Biochemist: The target is Hypoxic response protein 1 from Gimesia, with this sequence: MTVGRICTRETDLVDADESVQVAAERMNARNVGTLIVLDQESHPVGLITDRDLALRIVGKGRDPIQTLVGEIMTQFPYHVSEETPIETALSKMRSGGFRRLPVVDADEKLVGVLSLDDILELLCSEFTEIGNLIRKESPRSLAHP

The starting minibinder is: QYDPRDPSSPAYVAEQLARGRGPGALQDEFLEANAHLPPGEASRIFLEALRAYFEERKRRKAQ

The two are predicted to dock like this:
Amino acid sequence: MTVGRICTRETDLVDADESVQVAAERMNARNVGTLIVLDQESHPVGLITDRDLALRIVGKGRDPIQTLVGEIMTQFPYHVSEETPIETALSKMRSGGFRRLPVVDADEKLVGVLSLDDILELLCSEFTEIGNLIRKESPRSLAHP
Amino acid sequence: QYDPRDPSSPAYVAEQLARGRGPGALQDEFLEANAHLPPGEASRIFLEALRAYFEERKRRKAQ
């Protein structure tokens, strides 16, 4: 099972030349704490979080209107390919403390985001299939003749 | 999706990207124009339109 089969094909974006003020407003409006920066070829080249805003702007006394996302973003964030095994991706999430990882195709273009919720949905689907298999072999034997 | 002047359509996304707009600001506009859609659906459609634009652009450069 690979990341590409279960990842969410949606992301929240910001441009490097947008102000930190706009980034904060977008995070608030969409109720998210993370935005991804893409280059002109759709590669994930940056990541900015609400923690970055708290520490790098508020904590440093910088003007959020005058400071651009590109000045404080984390450059070249961790990401996984569509081909990455789920176990490998989950290990990266655990070891790095990330709840979400950008997902790219073979050309390094952003195609989606893998979250812990995506992995949980896969596990729920697998449990449903196992339950159906058990019922098919011995349908209603536990509840009905 | 066939009207490049309609901010809610994927064709608008491609037209604006061709004009050099950043995908972050463009996504924000697209999501507002599609606020009636289920959560996440507009974001998924936007990402698909973005990827399709750059795949087509790459194909034209290779020719």
């Amino acid at each position: 099972m690979t990341v590409g089969r279960i990842c969410t094909r949606e992301t929240d974006l910001v441009d490097a030349d947008e102000s930190v003020q706009v980034a904060a407003e977008r995070m608030n409006a969409r109720n998210v704490g993370t935005l991804i920066v893409l280059d002109q070829e759709s590669h994930p080249v940056g990541l900015i979080t609400d923690r970055d805003l708290a520490l790098r702007i508020v904590g440093k006394g910088r003007d959020p209107i005058q400071t651009l996302v590109g000045e404080i973003m984390t450059q070249f964030p961790y990401h996984v390919s569509e081909e990455t095994p789920i176990e490998t991706a989950l290990s990266k999430m655990r070891s790095g403390g990330f709840r979400r990882l950008p997902v790219v195709d073979a050309d390094e273009k952003l195609v989606g985001v893998l979250s812990l919720d995506d992995i949980l949905e896969l596990l729920c689907s697998e449990f449903t299939e196992i339950g159906n298999l058990i019922r098919k072999e011995s349908p209603r034997s536990l509840a009905h003749p | 999706q066939y009207d490049p002047r309609d901010p809610s359509s994927p064709a608008y996304v491609a037209e604006q990207l061709a004009r050099g707009r950043g995908p972050g600001a463009l996504q924000d506009e697209f999501l507002e124009a599609n606020a009636h859609l289920p959560p996440g659906e507009a974001s998924r459609i936007f990402l698909e339109a973005l990827r399709a634009y750059f795949e087509e652009r790459k194909r034209r450069k290779a020719q």

Structural biologist: Every structure here, and every verdict on whether binding rises, falls or holds, is computed rather than measured.

Biochemist: The starting design is our reference. How does the binder fare with p.Gln27Tyr/p.Ser43His, in helices 2 and 3?

Structural biologist: It ranks far worse. Gln27 hydrogen-bonds to the target's Arg30 and to the backbone of its Thr11 and Leu13, while Ser43 rests against target Glu10. The variant cannot be placed reliably. Losing the glutamine's bonds is a plausible cause, but the two mutations aren't separated.

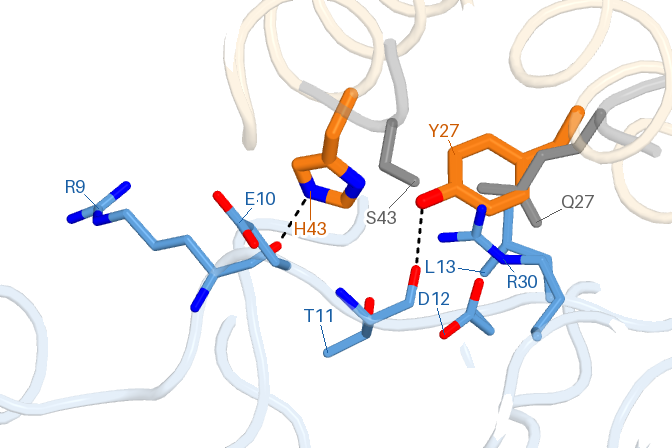
The p.Gln27Tyr/p.Ser43His sites, with old side chains in gray, new ones in orange, and target residues including Glu10, Thr11, Leu13 and Arg30 in blue. Each close-up shows one of several predicted models, with close polar atoms joined by dashes; the text goes by what most predictions agree on, which may be fewer bonds.

Biochemist: What about p.Arg51Val/p.Phe54Val, both in helix 3?

Structural biologist: That pair underperforms badly in silico. Arg51, though near the target's like-charged Arg9, forms a salt bridge with its Asp105 and touches its Val111. Phe54 lies along the target loop from Gln40 to Ser42. Two short valines may not span those distances, but no dependable binding arrangement emerges to inspect.

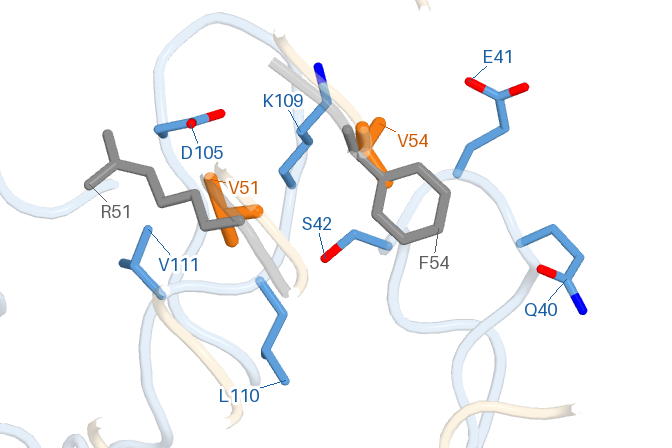
The p.Arg51Val/p.Phe54Val sites with target Gln40, Glu41, Ser42, Asp105 and Val111.

Biochemist: And p.Gly24Asn, near the start of helix 2?

Structural biologist: It is far inferior by the score. The backbone of Gly24 hydrogen-bonds to target Asp15, and with asparagine the binder's placement becomes uncertain. I infer that this close approach leaves little room for a side chain.

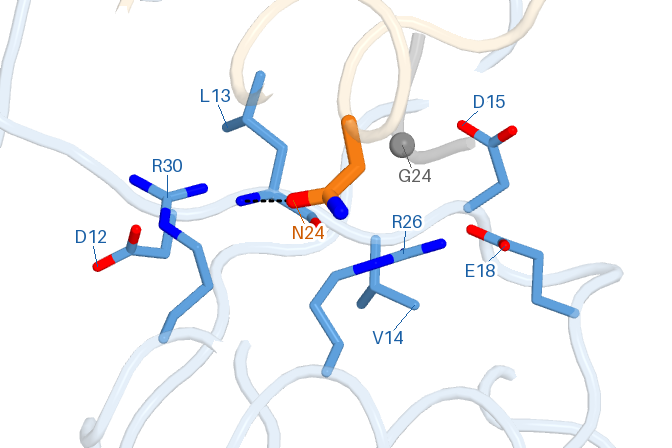
The p.Gly24Asn site with target Leu13, Val14 and Asp15.

Biochemist: What does the neighbouring p.Ala25Tyr do?

Structural biologist: It ranks far worse too. Tyrosine keeps the backbone hydrogen bond that alanine makes to target Asp15, so the contacts don't explain the drop.

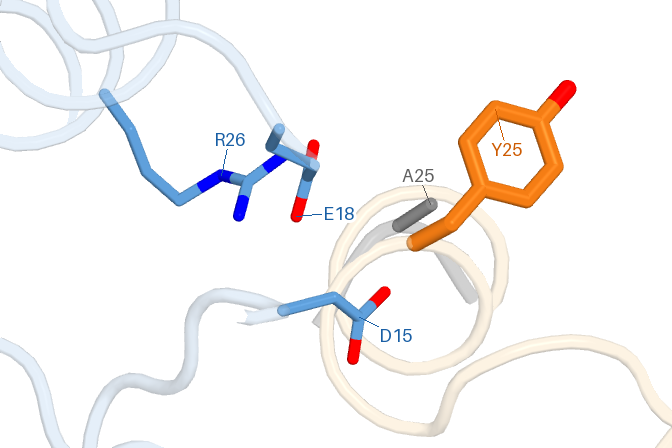
The p.Ala25Tyr site with target Asp15, Glu18 and Arg26.

Biochemist: The next step is p.Pro23Arg, in the same helix.

Structural biologist: It underperforms in silico. Pro23 only grazes target Leu13, Asp15 and Leu38. Arginine adds a salt bridge and a backbone hydrogen bond to Asp15 and bonds to the target backbone at Leu38 and Asp39, but binder Ala25 loses its own bond to Asp15. Proline often suits the start of a helix, so replacing it may unsettle this turn.

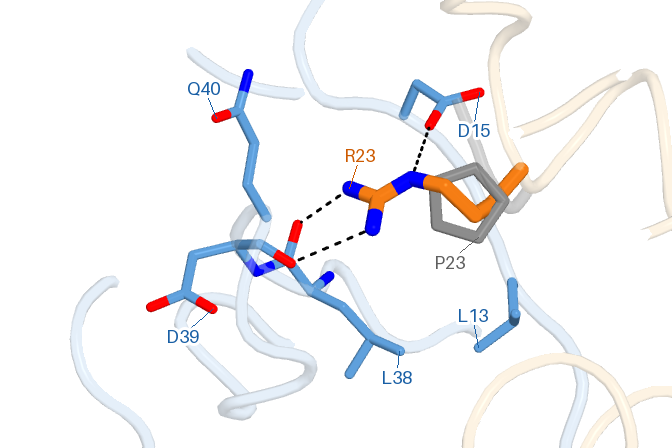
The p.Pro23Arg site with target Asp15, Leu38 and Asp39.

Biochemist: How about p.Gly22Ala/p.Phe54Val, in the loop before helix 2 and in helix 3?

Structural biologist: This ranks better and becomes the reference. Ala22 sits against target Asp15, which glycine only brushed. Val54 keeps the contact with target Glu41 and trades Gln40 and Ser42 for Lys109, which also gains a salt bridge from binder Glu55. Neither mutation can claim the gain alone, but valine at 54 is evidently tolerable here, casting suspicion on p.Arg51Val in the earlier pair.

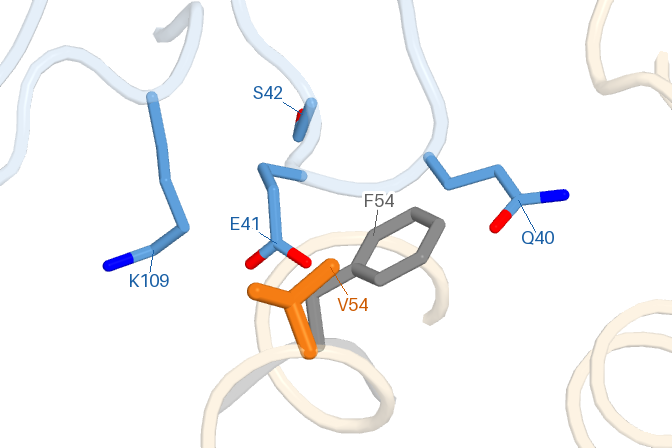
The p.Phe54Val site with target Gln40, Glu41, Ser42 and Lys109.

Biochemist: On that background, what comes of p.Arg44Tyr/p.Arg57His in helix 3?

Structural biologist: The result is far inferior by the score. In the reference, Arg44 leans on target Arg9, while Arg57 pairs with target Glu41 and hydrogen-bonds to the Gln40 backbone. Histidine, shorter and mostly neutral, would probably lose that salt bridge. With no trustworthy model of this complex, though, either mutation could be responsible.

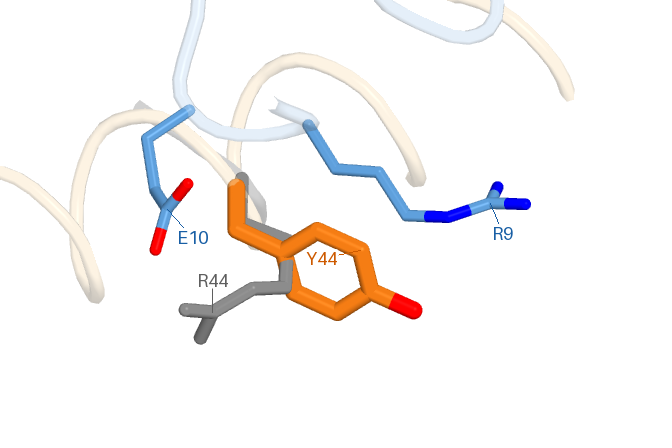
The p.Arg44Tyr site with target Arg9 and Glu10.

Biochemist: And p.Ser43Asn/p.Phe46Arg, along the same helix?

Structural biologist: It ranks far worse. Ser43 contacts target Glu10 and Phe46 covers target Leu13, whereas the variant finds no convincing position. Putting a charge against leucine could be costly, although the asparagine may contribute.

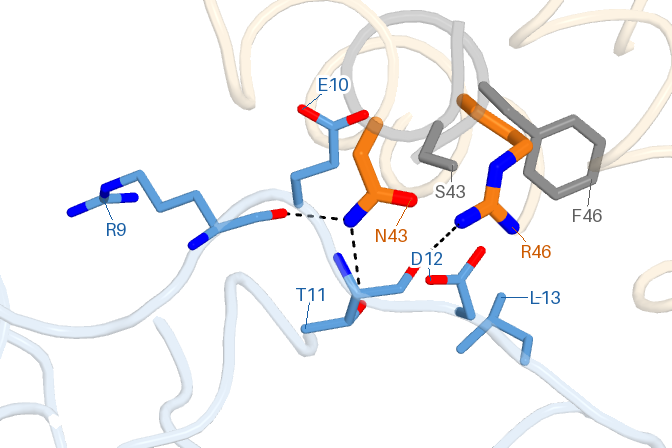
The p.Ser43Asn/p.Phe46Arg sites with the target stretch from Arg9 to Leu13.

Biochemist: Still in helix 3, what about p.Leu47Lys/p.Val54Leu?

Structural biologist: It underperforms the reference in silico. Leu47 nestles against the target's hydrophobic Leu110 and Val111; lysine turns instead to target Arg9 and bonds to its backbone. Leu54 meets target Ser42 in place of Glu41 and Lys109. Binder Pro23 gains a contact, but Arg44, Phe46 and Leu50 lose theirs. The lost nonpolar packing may outweigh the new bond, though I can't apportion that between the mutations.

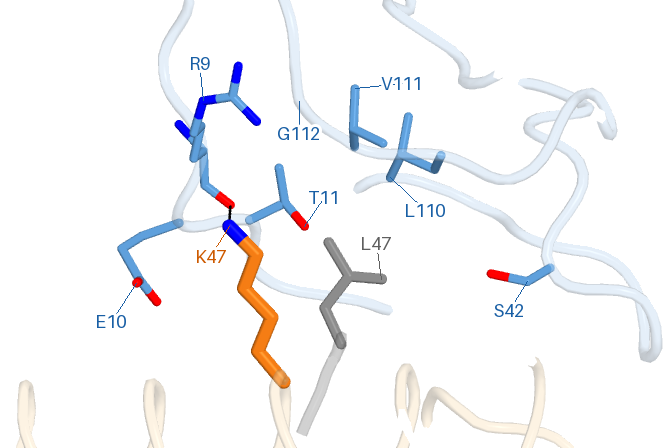
The p.Leu47Lys site with target Arg9, Leu110 and Val111.

Biochemist: Back in helix 2, how does p.Asp28Asn compare?

Structural biologist: It ranks about the same, and the reference stays. Asp28 forms salt bridges with Arg26 and Arg30 on a target helix. Asparagine still touches Arg26 and hydrogen-bonds to Arg30, suggesting that a neutral polar group can stand in for the charge.

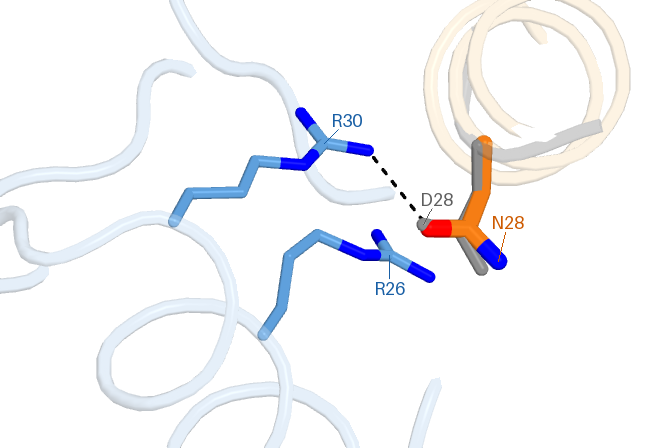
The p.Asp28Asn site with target Arg26 and Arg30.

Biochemist: Then comes p.Ala25Arg/p.Val54Phe, in helices 2 and 3.

Structural biologist: That outperforms the reference in silico, and both mutations carry forward. Arg25 keeps the backbone bond to target Asp15, adds salt bridges to Asp15 and Asp17, and lies against Glu18. The restored Phe54 touches target Glu41, Ser42 and Lys109, although binder Glu55 loses its salt bridge and Arg57 its bond to target Gln40. A positive charge plausibly suits the acidic loop around Asp17 as tyrosine did not, but its effect isn't isolated.

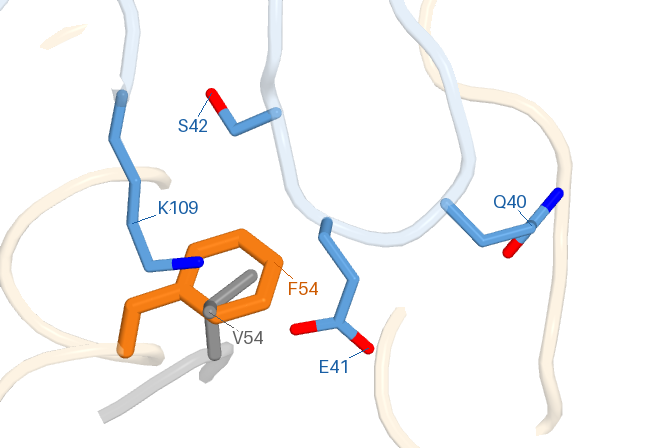
The p.Val54Phe site with target Gln40, Glu41, Ser42 and Lys109.

Biochemist: What happens with p.Gly24Arg, beside that new arginine?

Structural biologist: It ranks far worse. Glycine's backbone bond to target Asp15 gives way to a complex too uncertain to interpret. Both asparagine and arginine fare poorly here, so space or backbone geometry probably matters more than complementary charge.

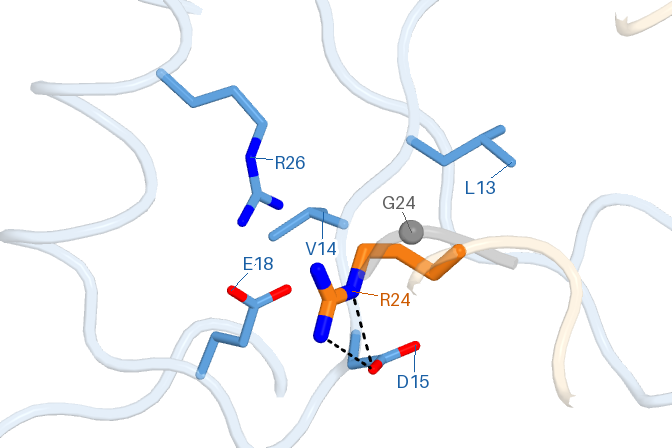
The p.Gly24Arg site with target Val14, Asp15 and Glu18.

Biochemist: And p.Ala22Val, in the preceding loop?

Structural biologist: By the score, it is far inferior. Valine retains alanine's contact with target Asp15 and also reaches Asp39 and Gln40, so the contacts alone don't account for it. Perhaps a branched side chain strains the loop.

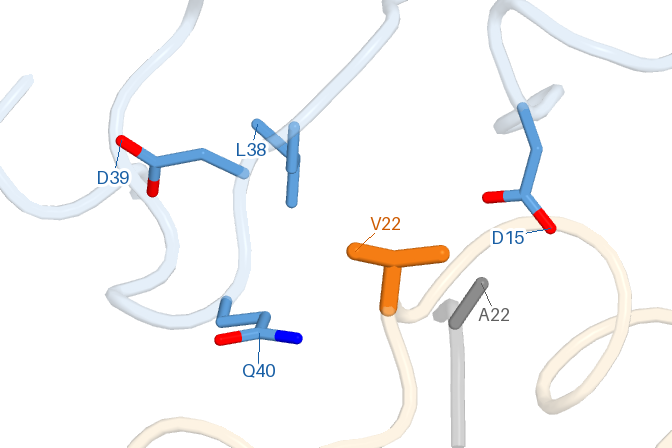
The p.Ala22Val site with target Asp15, Asp39 and Gln40.

Biochemist: How does p.Leu47Trp do in helix 3?

Structural biologist: It is superior by the score and becomes the reference. Leucine, by this stage, touches target Arg9 and Val111. Tryptophan instead spreads over Glu10, Thr11 and Leu13 and hydrogen-bonds to the Thr11 backbone. Its broad ring, with an NH donor, seems to suit a surface mixing nonpolar atoms with exposed backbone. Binder Arg25 and Arg51 also gain bonds to the target backbone at Asp17 and Arg9, respectively. In exchange, Arg51 loses its salt bridge to target Asp105, and Ala22 and Arg25 no longer press against Asp15.

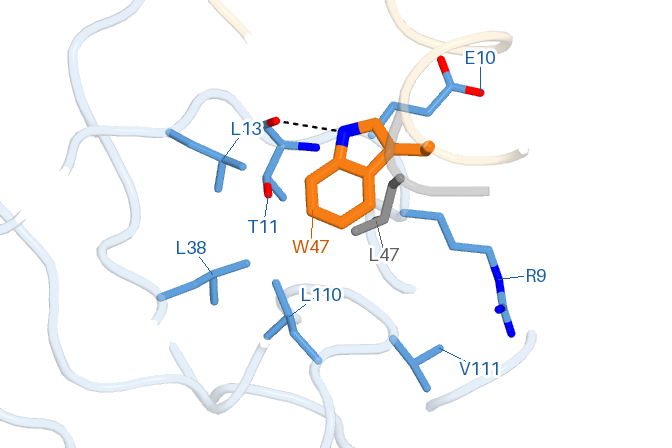
The p.Leu47Trp site with target Arg9, Glu10, Thr11, Leu13 and Val111.

Biochemist: What about p.Gln27Arg in helix 2?

Structural biologist: It underperforms heavily in silico. Arginine keeps the bond to the target's Thr11 backbone and gains a salt bridge with Asp12, but loses glutamine's bonds to the Leu13 backbone and Arg30. The bonds just gained by binder Arg25 and Arg51 also disappear. Glutamine's amide both donates and accepts hydrogen bonds, which probably fits this site better than a side chain that only donates.

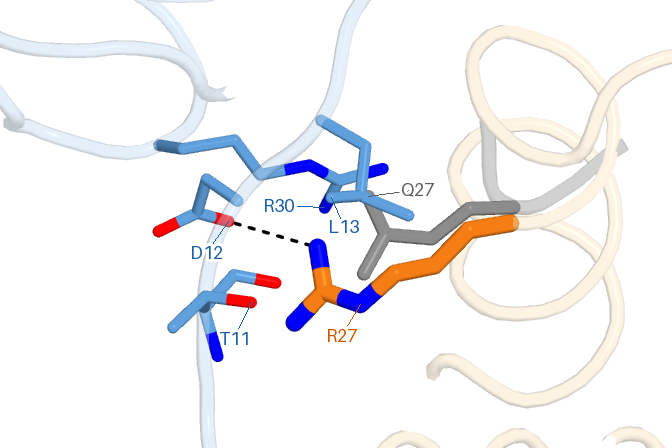
The p.Gln27Arg site with target Thr11, Asp12, Leu13 and Arg30.

Biochemist: The next step is p.Arg25Lys/p.Ser43Arg, in helices 2 and 3.

Structural biologist: It comes out roughly level, so neither mutation is kept. Lys25 preserves the salt bridges to target Asp15 and Asp17 but drops the bond to the Asp17 backbone. Where Ser43 now only skims target Glu10, arginine bonds to that residue's backbone and pairs with Asp12. Meanwhile, binder Trp47 loses packing against target Thr11, and Arg51 its bond to Arg9. Gains and losses may cancel.

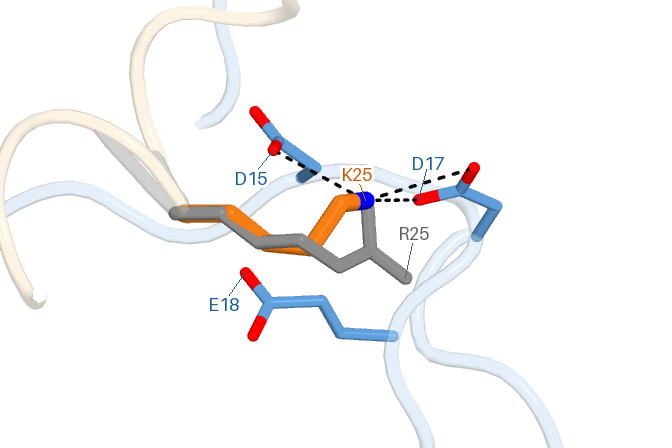
The p.Arg25Lys site with target Asp15, Asp17 and Glu18.

Biochemist: And p.Gln27Val/p.Arg51Gln, across those same helices?

Structural biologist: That ranks far worse, leaving the reference unchanged. Gln27 bonds to target Thr11, Leu13 and Arg30, and Arg51 to the target backbone at Arg9 and Val111. The variant's placement is unresolved. Valine's side chain cannot hydrogen-bond, which fits the other setbacks at 27, but shortening residue 51 may also hurt.

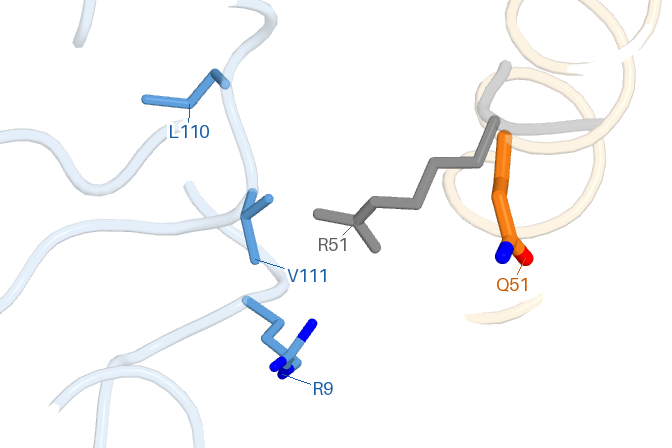
The p.Arg51Gln site, with the variant overlaid on the earlier design's pose, beside target Arg9, Leu110 and Val111.

Biochemist: Which design is best overall?

Structural biologist: The one carrying p.Gly22Ala/p.Ala25Arg/p.Leu47Trp, with position 54 back to phenylalanine. It ranks far better than the start, and its interface is predicted with confidence. Its sequence is: QYDPRDPSSPAYVAEQLARGRAPGRLQDEFLEANAHLPPGEASRIFWEALRAYFEERKRRKAQ

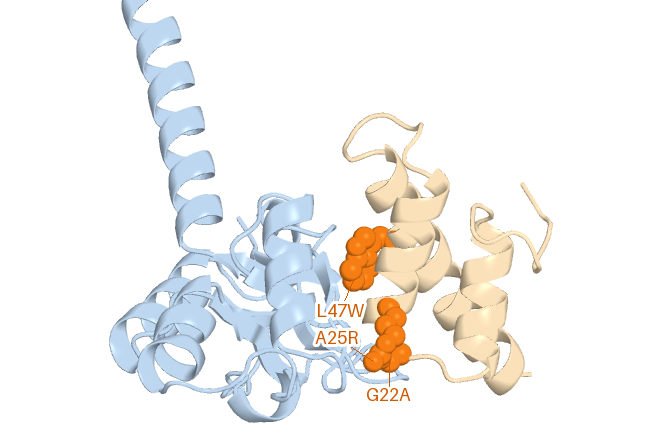
The whole final complex, with the target in pale blue, the binder in pale orange, and side chains that differ from the start as orange spheres.

Biochemist: So what does this target want from a binder?

Structural biologist: In helix 2, the predictions favor Pro23 and Gly24 leading a turn whose backbone meets target Asp15, with a small residue just before it at 22. Arginine or lysine at 25 appears to suit target Asp15 and Asp17, though each comes only in a paired step. Position 27 favors glutamine, bonding to the target's Thr11 and Leu13 backbone and to Arg30. Position 28 takes aspartate or asparagine against target Arg26 and Arg30.

In helix 3, they favor tryptophan at 47, over target Glu10, Thr11 and Leu13. Paired steps more tentatively support Arg51 reaching the target backbone, phenylalanine or valine at 54 against target Glu41 and Lys109, and Arg57 pairing with Glu41. Binder Leu31 and Lys58 meet target Arg30 and Asp107, respectively, but remain untested.

The predictions argue against replacing Gly24 or Gln27, and against valine at 22, arginine at 23 or tyrosine at 25. With less certainty, they disfavor positive charges at 46 and 47. An added salt bridge is no guarantee of better predicted binding, especially when it displaces hydrogen bonds involving the backbone.